Mutations in a nanobody designed against Lectin A

The target is Lectin A from Photorhabdus laumondii subsp. laumondii.

Target sequence: MSDWSGSVPANAENGKSTGLILKQGDTISVVAHGWVKYGRDNVEWAAPDGPVPNNPQPSSIATLVAKIANKKFAIGNGVLHKTVPVDGELILLFNDVPGTFGDNSGEFQVEVIIESRYSPLK

Starting nanobody, numbered sequentially along the chain: QVQLQESGGGLVQPGGSLRLSCAASGFTFKNYDMSWVRQAPGEGREWVSDIDAGDGRPFYADSVKGRFTIARDNVKNTLYLLMDSLKSDDTAVYYCARGKDPGVGFWEDDADHWGQGTQVTVSS

Backbone model:
């Protein structure tokens, strides 16, 4: 069913490599669920959409993001039928502040579907 | 109120150059990744370039790499696209775009705010 499924640990500062090589113009969908703990004393909780309960101003910190060619894109609980803007391997990341990953725990469960591959010559 | 206003488009011959500008107001410009997106007649939107809020790293579509340069001026709240070696395939309306959340890029469908666009026409 999915082209990739797996877990994305909250303590992985470099994210989770999916092995999916994307090209500009490909279309993908991603769904995610689960809970992680983060923060300096590991007392904060996040879903893929972000901190729980969510009281802060809008922010990408502590959310699930995609990283392609080292550029981050919002994922959260999921995105559907998104056109890939740059070439690269899809990496999935719990987007915490650099240097604060060591105390994080838990993981998100994520599924990725490549809906179509772009072919400009065909 | 968030406002984006593109300017600098025009008619140019192949091989020519243009500089597009996007004046931004109504938000903390320096905190947002910004993008240029273009739309040719009868076609969907095509992402052209991004520039990150943090380190200002540029990203380019393959179709424009080596020819276009994205830049930002966080003092003047202005986004730029410097376009060199223009080709007829570059003919499009060019839009400045901002996503919903500071600190990340956005999928091209997820732009929260767009300008009205500026027309670039490359013809001999």
């Amino acid at each position: 069913m999915s082209d990739w499924s797996g877990s994305v640990p909250a303590n992985a500062e470099n994210g989770k490599s999916t092995g999916l090589i994307l090209k500009q113009g490909d279309t993908i969908s991603v769904v995610a669920h689960g809970w992680v703990k983060y923060g300096r004393d590991n007392v904060e909780w996040a879903a893929p959409d972000g901190p729980v309960p969510n009281n802060p101003q809008p922010s990408s910190i502590a959310t699930l993001v995609a990283k392609i060619a080292n550029k981050k894109f919002a994922i959260g609980n999921g995105v559907l039928h998104k056109t890939v803007p740059v070439d690269g391997e899809l990496i999935l990341l719990f987007n915490d502040v650099p240097g604060t990953f060591g105390d994080n725990s838990g993981e998100f469960q994520v599924e990725v579907i490549i809906e179509s591959r772009y072919s400009p010559l065909k | 109120q968030v406002q984006l206003q593109e300017s600098g488009g025009g008619l140019v011959q192949p091989g020519g150059s243009l500089r597009l500008s996007c004046a931004a107001s109504g938000f903390t410009f320096k905190n947002y990744d910004m993008s240029w997106v273009r739309q040719a007649p009868g076609e969907g939107r095509e992402w052209v370039s991004d520039i990150d809020a943090g380190d200002g790293r540029p990203f380019y579509a393959d179709s424009v790499k080596g020819r276009f340069t994205i830049a930002r001026d966080n003092v003047k709240n202005t986004l730029y696209l410097l376009m060199d070696s223009l080709k007829s395939d570059d003919t499009a309306v060019y839009y400045c775009a901002r996503g919903k959340d500071p600190g990340v890029g956005f999928w091209e469908d997820d732009a929260d705010h767009w300008g009205q666009g500026t027309q670039v026409t490359v013809s001999s």

All structures and binding effects described here are computed predictions, not measurements.

By the model's reckoning, the candidate carrying D50Y, F59S, G105Y and D110Q is a weaker binder than the starting design, which remains the baseline. In that design, binder D50 and D110 form salt bridges with target K71 and K82, respectively. Binder F59 rests against target K71, and binder G105 shares a backbone hydrogen bond with target K72. The candidate cannot be placed reliably on the target. Removing acidic partners from both lysines is a plausible cause, although no mutation is isolated.

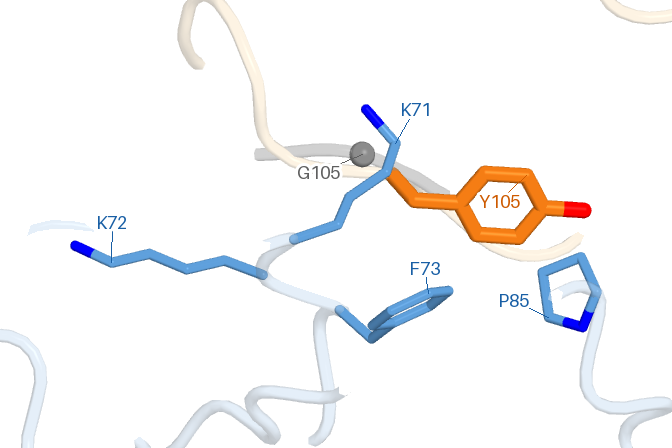
G105Y is shown with the old residue in gray, the new side chain in orange and target K71, K72, F73 and P85 in blue. Only one of the repeated predictions is pictured each time, with dashes for its possible hydrogen bonds; some don't hold up in repeat predictions, and the text doesn't count them.

If D33E, D50F, P102I and D109Q are tested together, the candidate is expected to come out behind the baseline. Binder D33 and D50 originally pair with the charge of target K71, the backbone of binder P102 hydrogen-bonds to target S60, and binder D109 only grazes target K82. No dependable complex emerges. An aromatic ring again replaces the acid at position 50, which may leave target K71 less well compensated.

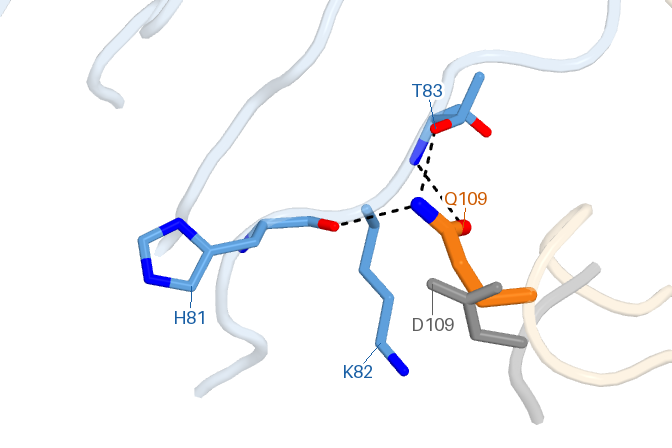
D109Q is shown with target H81, K82 and T83.

D52Q with F59Y yields a binder predicted to grip the target about as firmly as the baseline, which is retained. In CDR2, Q52 gives up the salt bridge to target K71, and binder D33 loses its own as well. Binder Y59 still lies against that lysine and adds a hydrogen bond to the backbone of target N70, possibly offsetting those losses.

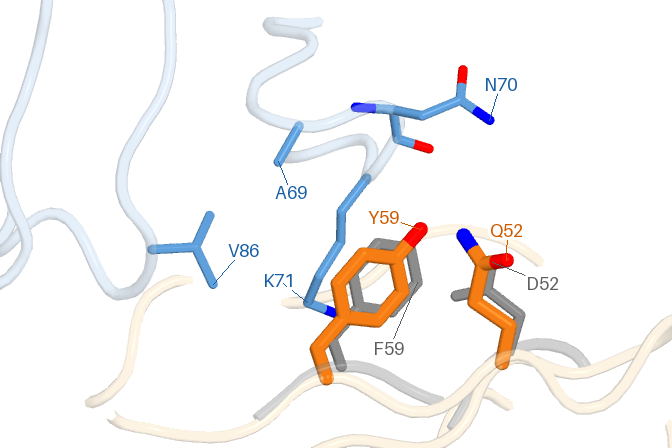
F59Y and D52Q are shown with target A69, N70, K71 and V86.

The predicted effect of G103L with G105L is to weaken the interaction relative to the baseline. Both glycines lie in CDR3, where G103 brushes target S60 and G105 pairs with the backbone of target K72. The candidate has no trustworthy bound structure. Leucines may crowd this close approach or restrict a loop shape that glycine allows.

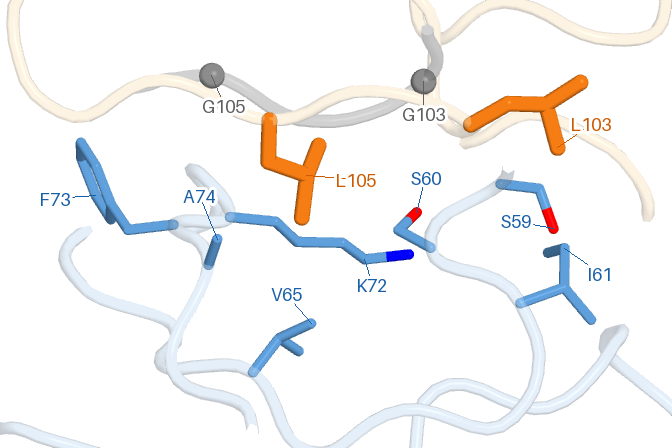
G105L and G103L are shown with target residues including S60, K72 and F73.

In the candidate with D52S, A53G, R57S and D101I, the modelled interaction is roughly preserved, and the baseline stands. Binder position 52 loses its salt bridge with target K71, position 57 loses its hydrogen bond to the backbone of target N70, and position 53 stays out of contact. In return, binder I101 settles against target S59 and S60, which the aspartate hardly reaches, and binder W47 and W107 gain packing. The polar losses and packing gains appear to cancel.

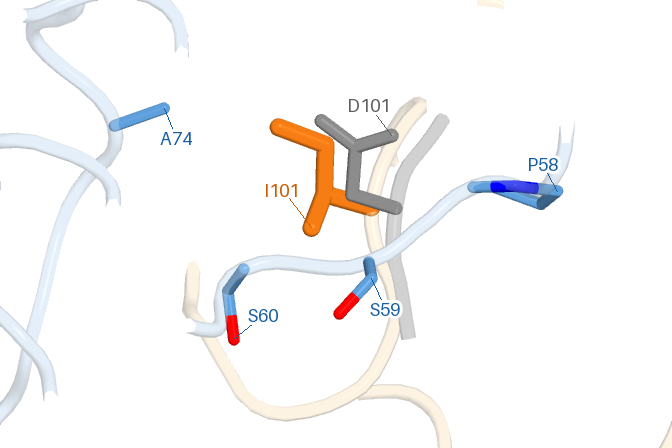
D101I is shown with target P58, S59, S60 and A74.

Introduced together, R57K, G99A, G105A and D110E give a slightly improved predicted affinity, and this candidate becomes the baseline. Binder A105 keeps the backbone hydrogen bond to target K72 and adds packing against target F73, a suitable neighbor for a methyl group. Binder A99 has no lasting contact, K57 lacks the bond to target N70, and E110 lacks the salt bridge to target K82. Elsewhere, binder E108 gains contacts with target T83 and P85, while binder D33, W47 and D50 lose some of theirs. The A105 packing may contribute, but the gain belongs to the whole set.

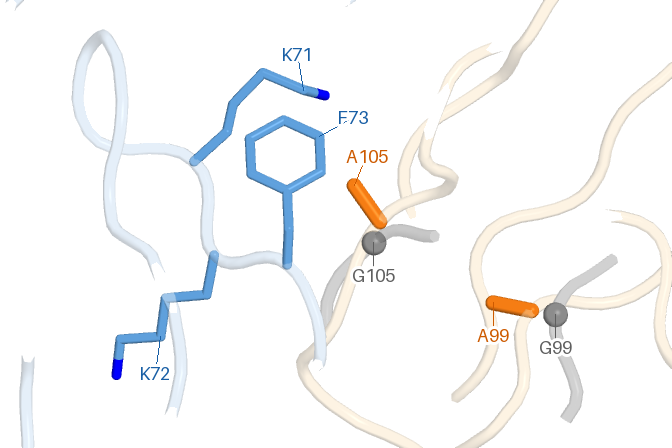
G105A and G99A are shown with target K71, K72 and F73.

The model rates the candidate with D101I, A105G, F106L and D109G a weaker binder than the new baseline. Returning to glycine at binder position 105 preserves the backbone bond to target K72 but removes the packing on target F73. Contacts at the other mutated positions are essentially unchanged, although some shift elsewhere. This fits a useful role for the alanine methyl group without proving it.

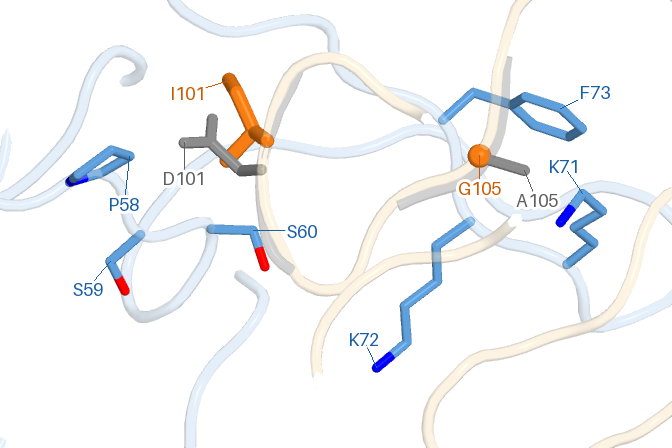
A105G and D101I are shown with target residues including S59, S60, K72 and F73.

If W107N and E108L are tested together, they are expected to fall far behind the baseline. Binder W107 lies among target I28, A66, I68, F73, K82 and V84 and hydrogen-bonds to the backbone of target A74. Binder E108 contacts target T83 and P85. The mutant has no reliable binding geometry. Small, polar asparagine is unlikely to fill the largely hydrophobic site of the indole ring, though its effect cannot be separated from that of E108L.

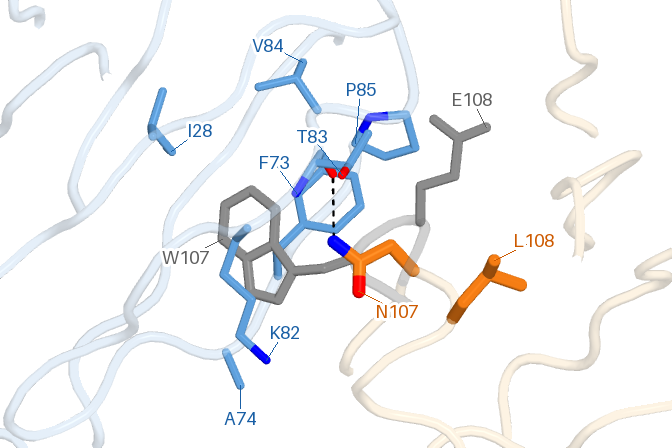
W107N and E108L are shown with target residues including I28, F73, A74, T83 and P85.

D52S with F106A yields a binder computed to hold the target slightly more firmly than the baseline, and both mutations are carried forward. Binder S52 hydrogen-bonds to target K71 in place of a salt bridge, while binder D33 and D50 gain salt bridges to that lysine. A small neutral partner may therefore suffice when other acids balance the charge. Binder position 106 is marginal to the interface before and after, and neighboring W107 loses part of its packing. Neither mutation can be credited alone.

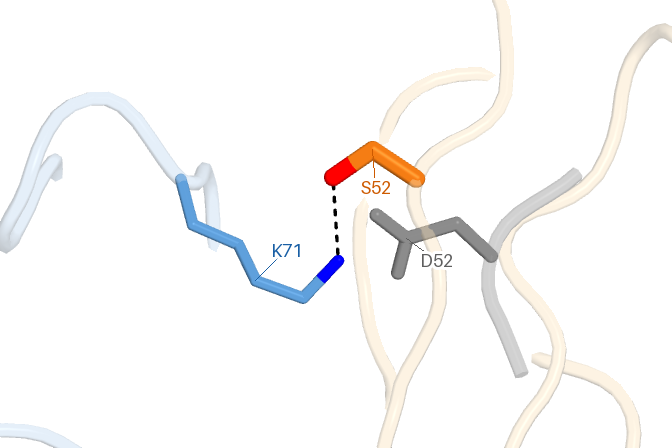
D52S is shown with target K71.

The computed effect of Y32H, S52E, G103L and D109P is to weaken the interaction greatly. In the baseline, binder S52 hydrogen-bonds to target K71 and binder D109 forms a salt bridge with target K82, whereas binder Y32 and G103 make only glancing contacts. With no credible complex to inspect, the cause is uncertain. Glutamate may crowd the acids around target K71, and proline removes a charge and could distort CDR3.

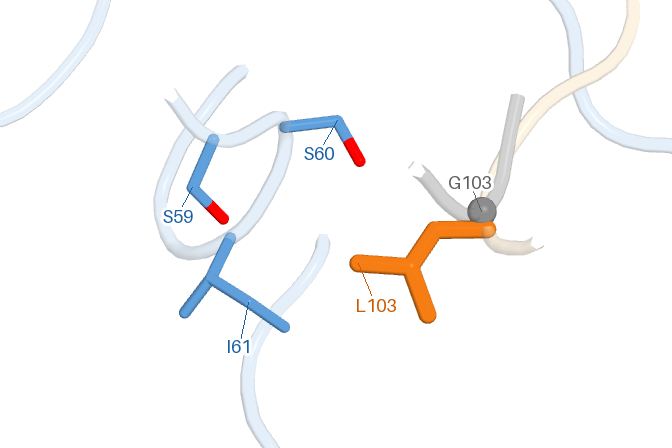
G103L is shown with target S59, S60 and I61.

In the candidate with S52Q, F59M, P102T and E108N, the predicted interaction is much weaker than in the baseline. There, binder S52 and F59 both engage target K71, with the ring also covering target V86. Binder P102 contacts target P58 and S60, and binder E108 only skims target T83. The new contacts cannot be assigned with confidence, but losing both a flat aromatic surface and the rigidity of proline could loosen the fit.

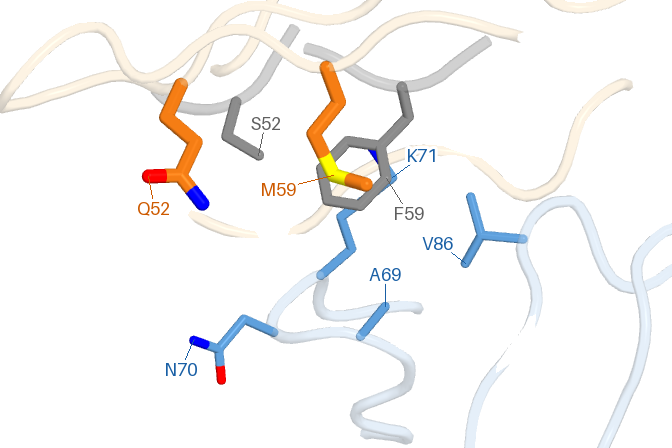
F59M and S52Q are shown with target A69, N70, K71 and V86.

Introduced into the binder, P58T leaves the predicted affinity about the same and is not adopted. Neither proline nor threonine at this CDR2 position makes a persistent target contact, which probably explains the tolerance. Elsewhere, binder E108 gains a hydrogen bond to target T83, and binder W107 loses its packing on target P85.

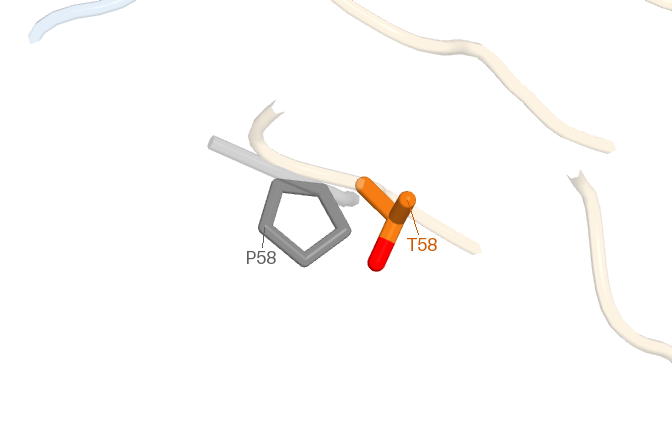
Binder mutation P58T is shown, with no target residue near enough to draw.

According to the model, the E108V candidate is a far stronger binder than the baseline, and it takes over that role. The glutamate scarcely meets target T83, whereas valine packs against it. A short, branched, nonpolar side chain plausibly suits the threonine's methyl group and avoids the cost of desolvating a charge. Binder D33 and W47 also gain packing on target K71 and V86, respectively. The improvement comes despite the loss of the salt bridge from binder D109 to target K82 and a close approach of like charges between binder D62 and target D87.

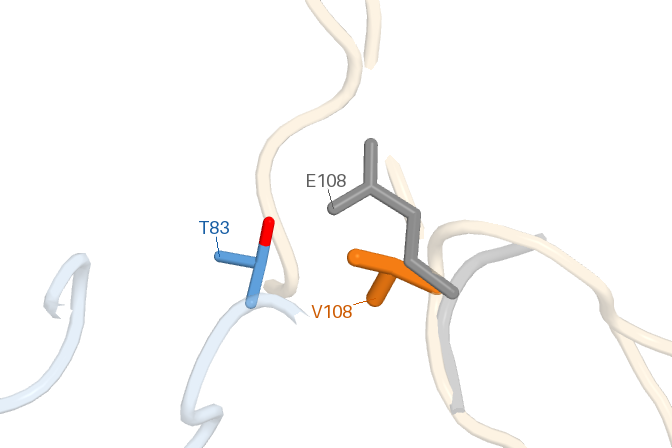
E108V is shown with target T83.

If S52D and D109G are tested together, they are predicted to trail this baseline by a wide margin. Binder D109 packs against target K82 and T83 and hydrogen-bonds to both the backbone and side chain of the threonine. Glycine keeps none of these contacts. Binder D52 regains a salt bridge to target K71, but binder D33 and D50 lose their packing on it. The extra charge pair apparently cannot make up for the losses.

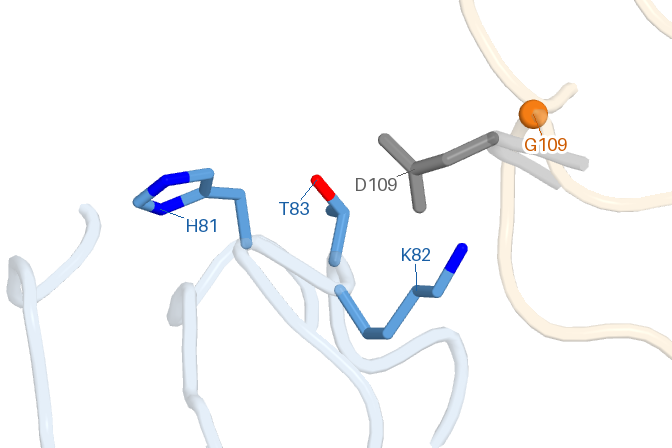
D109G is shown with target H81, K82 and T83.

D101S with A106L yields a binder expected to grip the target much less firmly than the baseline. Binder D101 lies against target S59 and S60 and hydrogen-bonds to the backbone of the former, while the shorter serine hardly reaches either. Binder L106, like the alanine, only brushes target F73. Binder D33 and S52 also lose their bonds to target K71, suggesting that the disturbance spreads beyond CDR3.

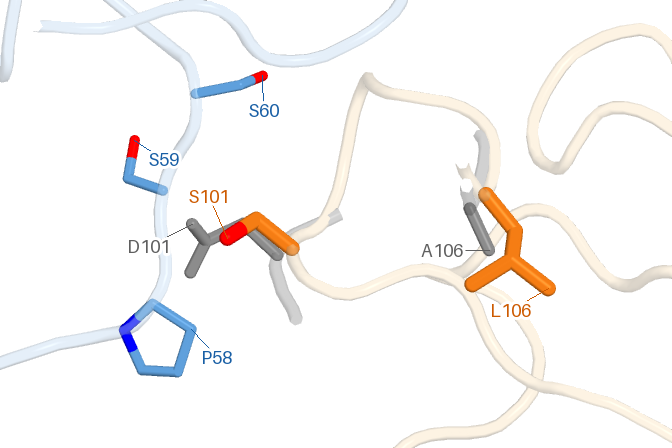
D101S and A106L are shown with target P58, S59 and S60.

The modelled effect of A106Y is to weaken the interaction sharply relative to the baseline. Binder A106 makes minimal contact with target F73, and the tyrosine variant has no convincing bound arrangement. Size alone is an incomplete explanation, because phenylalanine is accommodated here in earlier baselines. The contacts do not establish the cause.

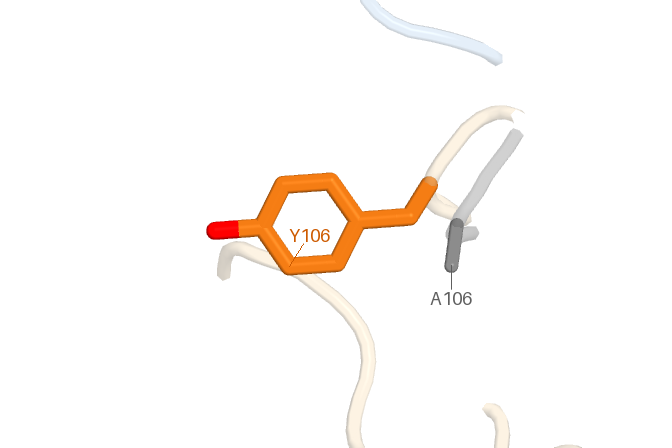
A106Y is shown, with no target residue close enough to include.

In the A53G candidate, the computed interaction stays near that of the baseline, which is kept. Neither residue at this CDR2 position holds a steady contact with the target. Binder D33 loses packing on target K71 and binder D101 loses its hydrogen bond to target S59, apparently at little cost.

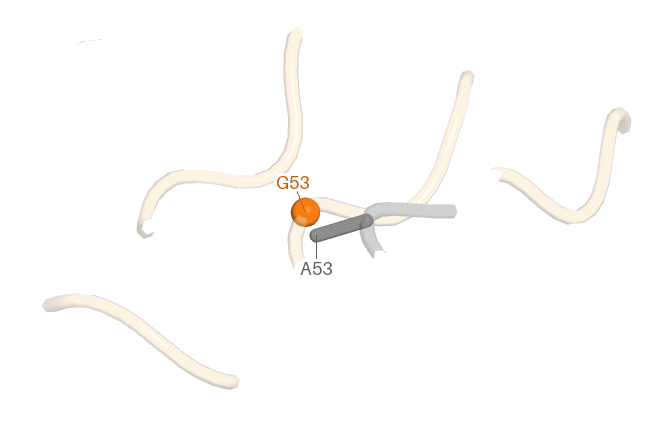
A53G is shown, with no target residue within drawing range.

Introduced into the binder, V108S gives a predicted affinity that is severely compromised relative to the baseline. Serine still packs against target T83 and even adds hydrogen bonds to its backbone. However, binder D33 and D50 lose packing on target K71, and binder W47 loses it on target V86, although binder W107 gains some. Together with E108V, this suggests that valine's nonpolar shape serves the interface better than added polar bonds.

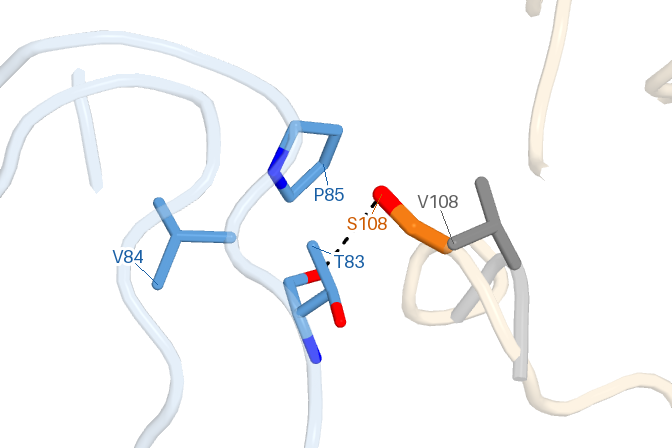
V108S is shown with target T83, V84 and P85.

The best design overall is the E108V candidate, which also carries D52S, R57K, G99A, G105A, F106A and D110E. It is predicted to bind far better than the starting design, with moderate confidence in the modelled interface.

Final sequence: QVQLQESGGGLVQPGGSLRLSCAASGFTFKNYDMSWVRQAPGEGREWVSDISAGDGKPFYADSVKGRFTIARDNVKNTLYLLMDSLKSDDTAVYYCARAKDPGVAAWVDEADHWGQGTQVTVSS

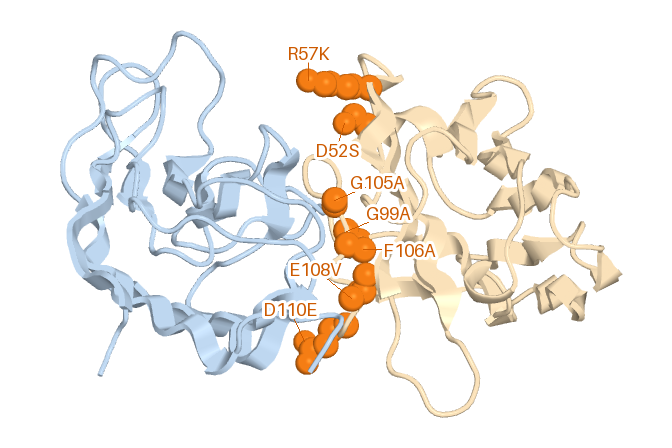
The whole final complex is shown with the target in pale blue, the binder in pale orange and the side chains that differ from the start as orange spheres.

The predictions favor a binder that surrounds target K71 with acids at positions 33 and 50, a small hydrogen-bonding residue at 52 and an aromatic ring at 59. In CDR3, they favor D101, P102 and V104 along the target loop from P58 to S60, alanine at 105 against target F73, and tryptophan at 107 between target F73 and P85. Valine at binder position 108, against target T83, has the clearest support from single mutations. Binder D109 adds hydrogen bonds to that threonine, binder E110 pairs with target K82, and framework W47 covers target P85 and V86. Binder positions 53 and 58 tolerate the changes tried.

The predictions disfavor glutamate or serine at binder position 108 and tyrosine at 106. On the less direct evidence of combined mutations, they also argue against bulky residues at 103 and 105, aromatic rings at 50, and the loss of W107 or D109.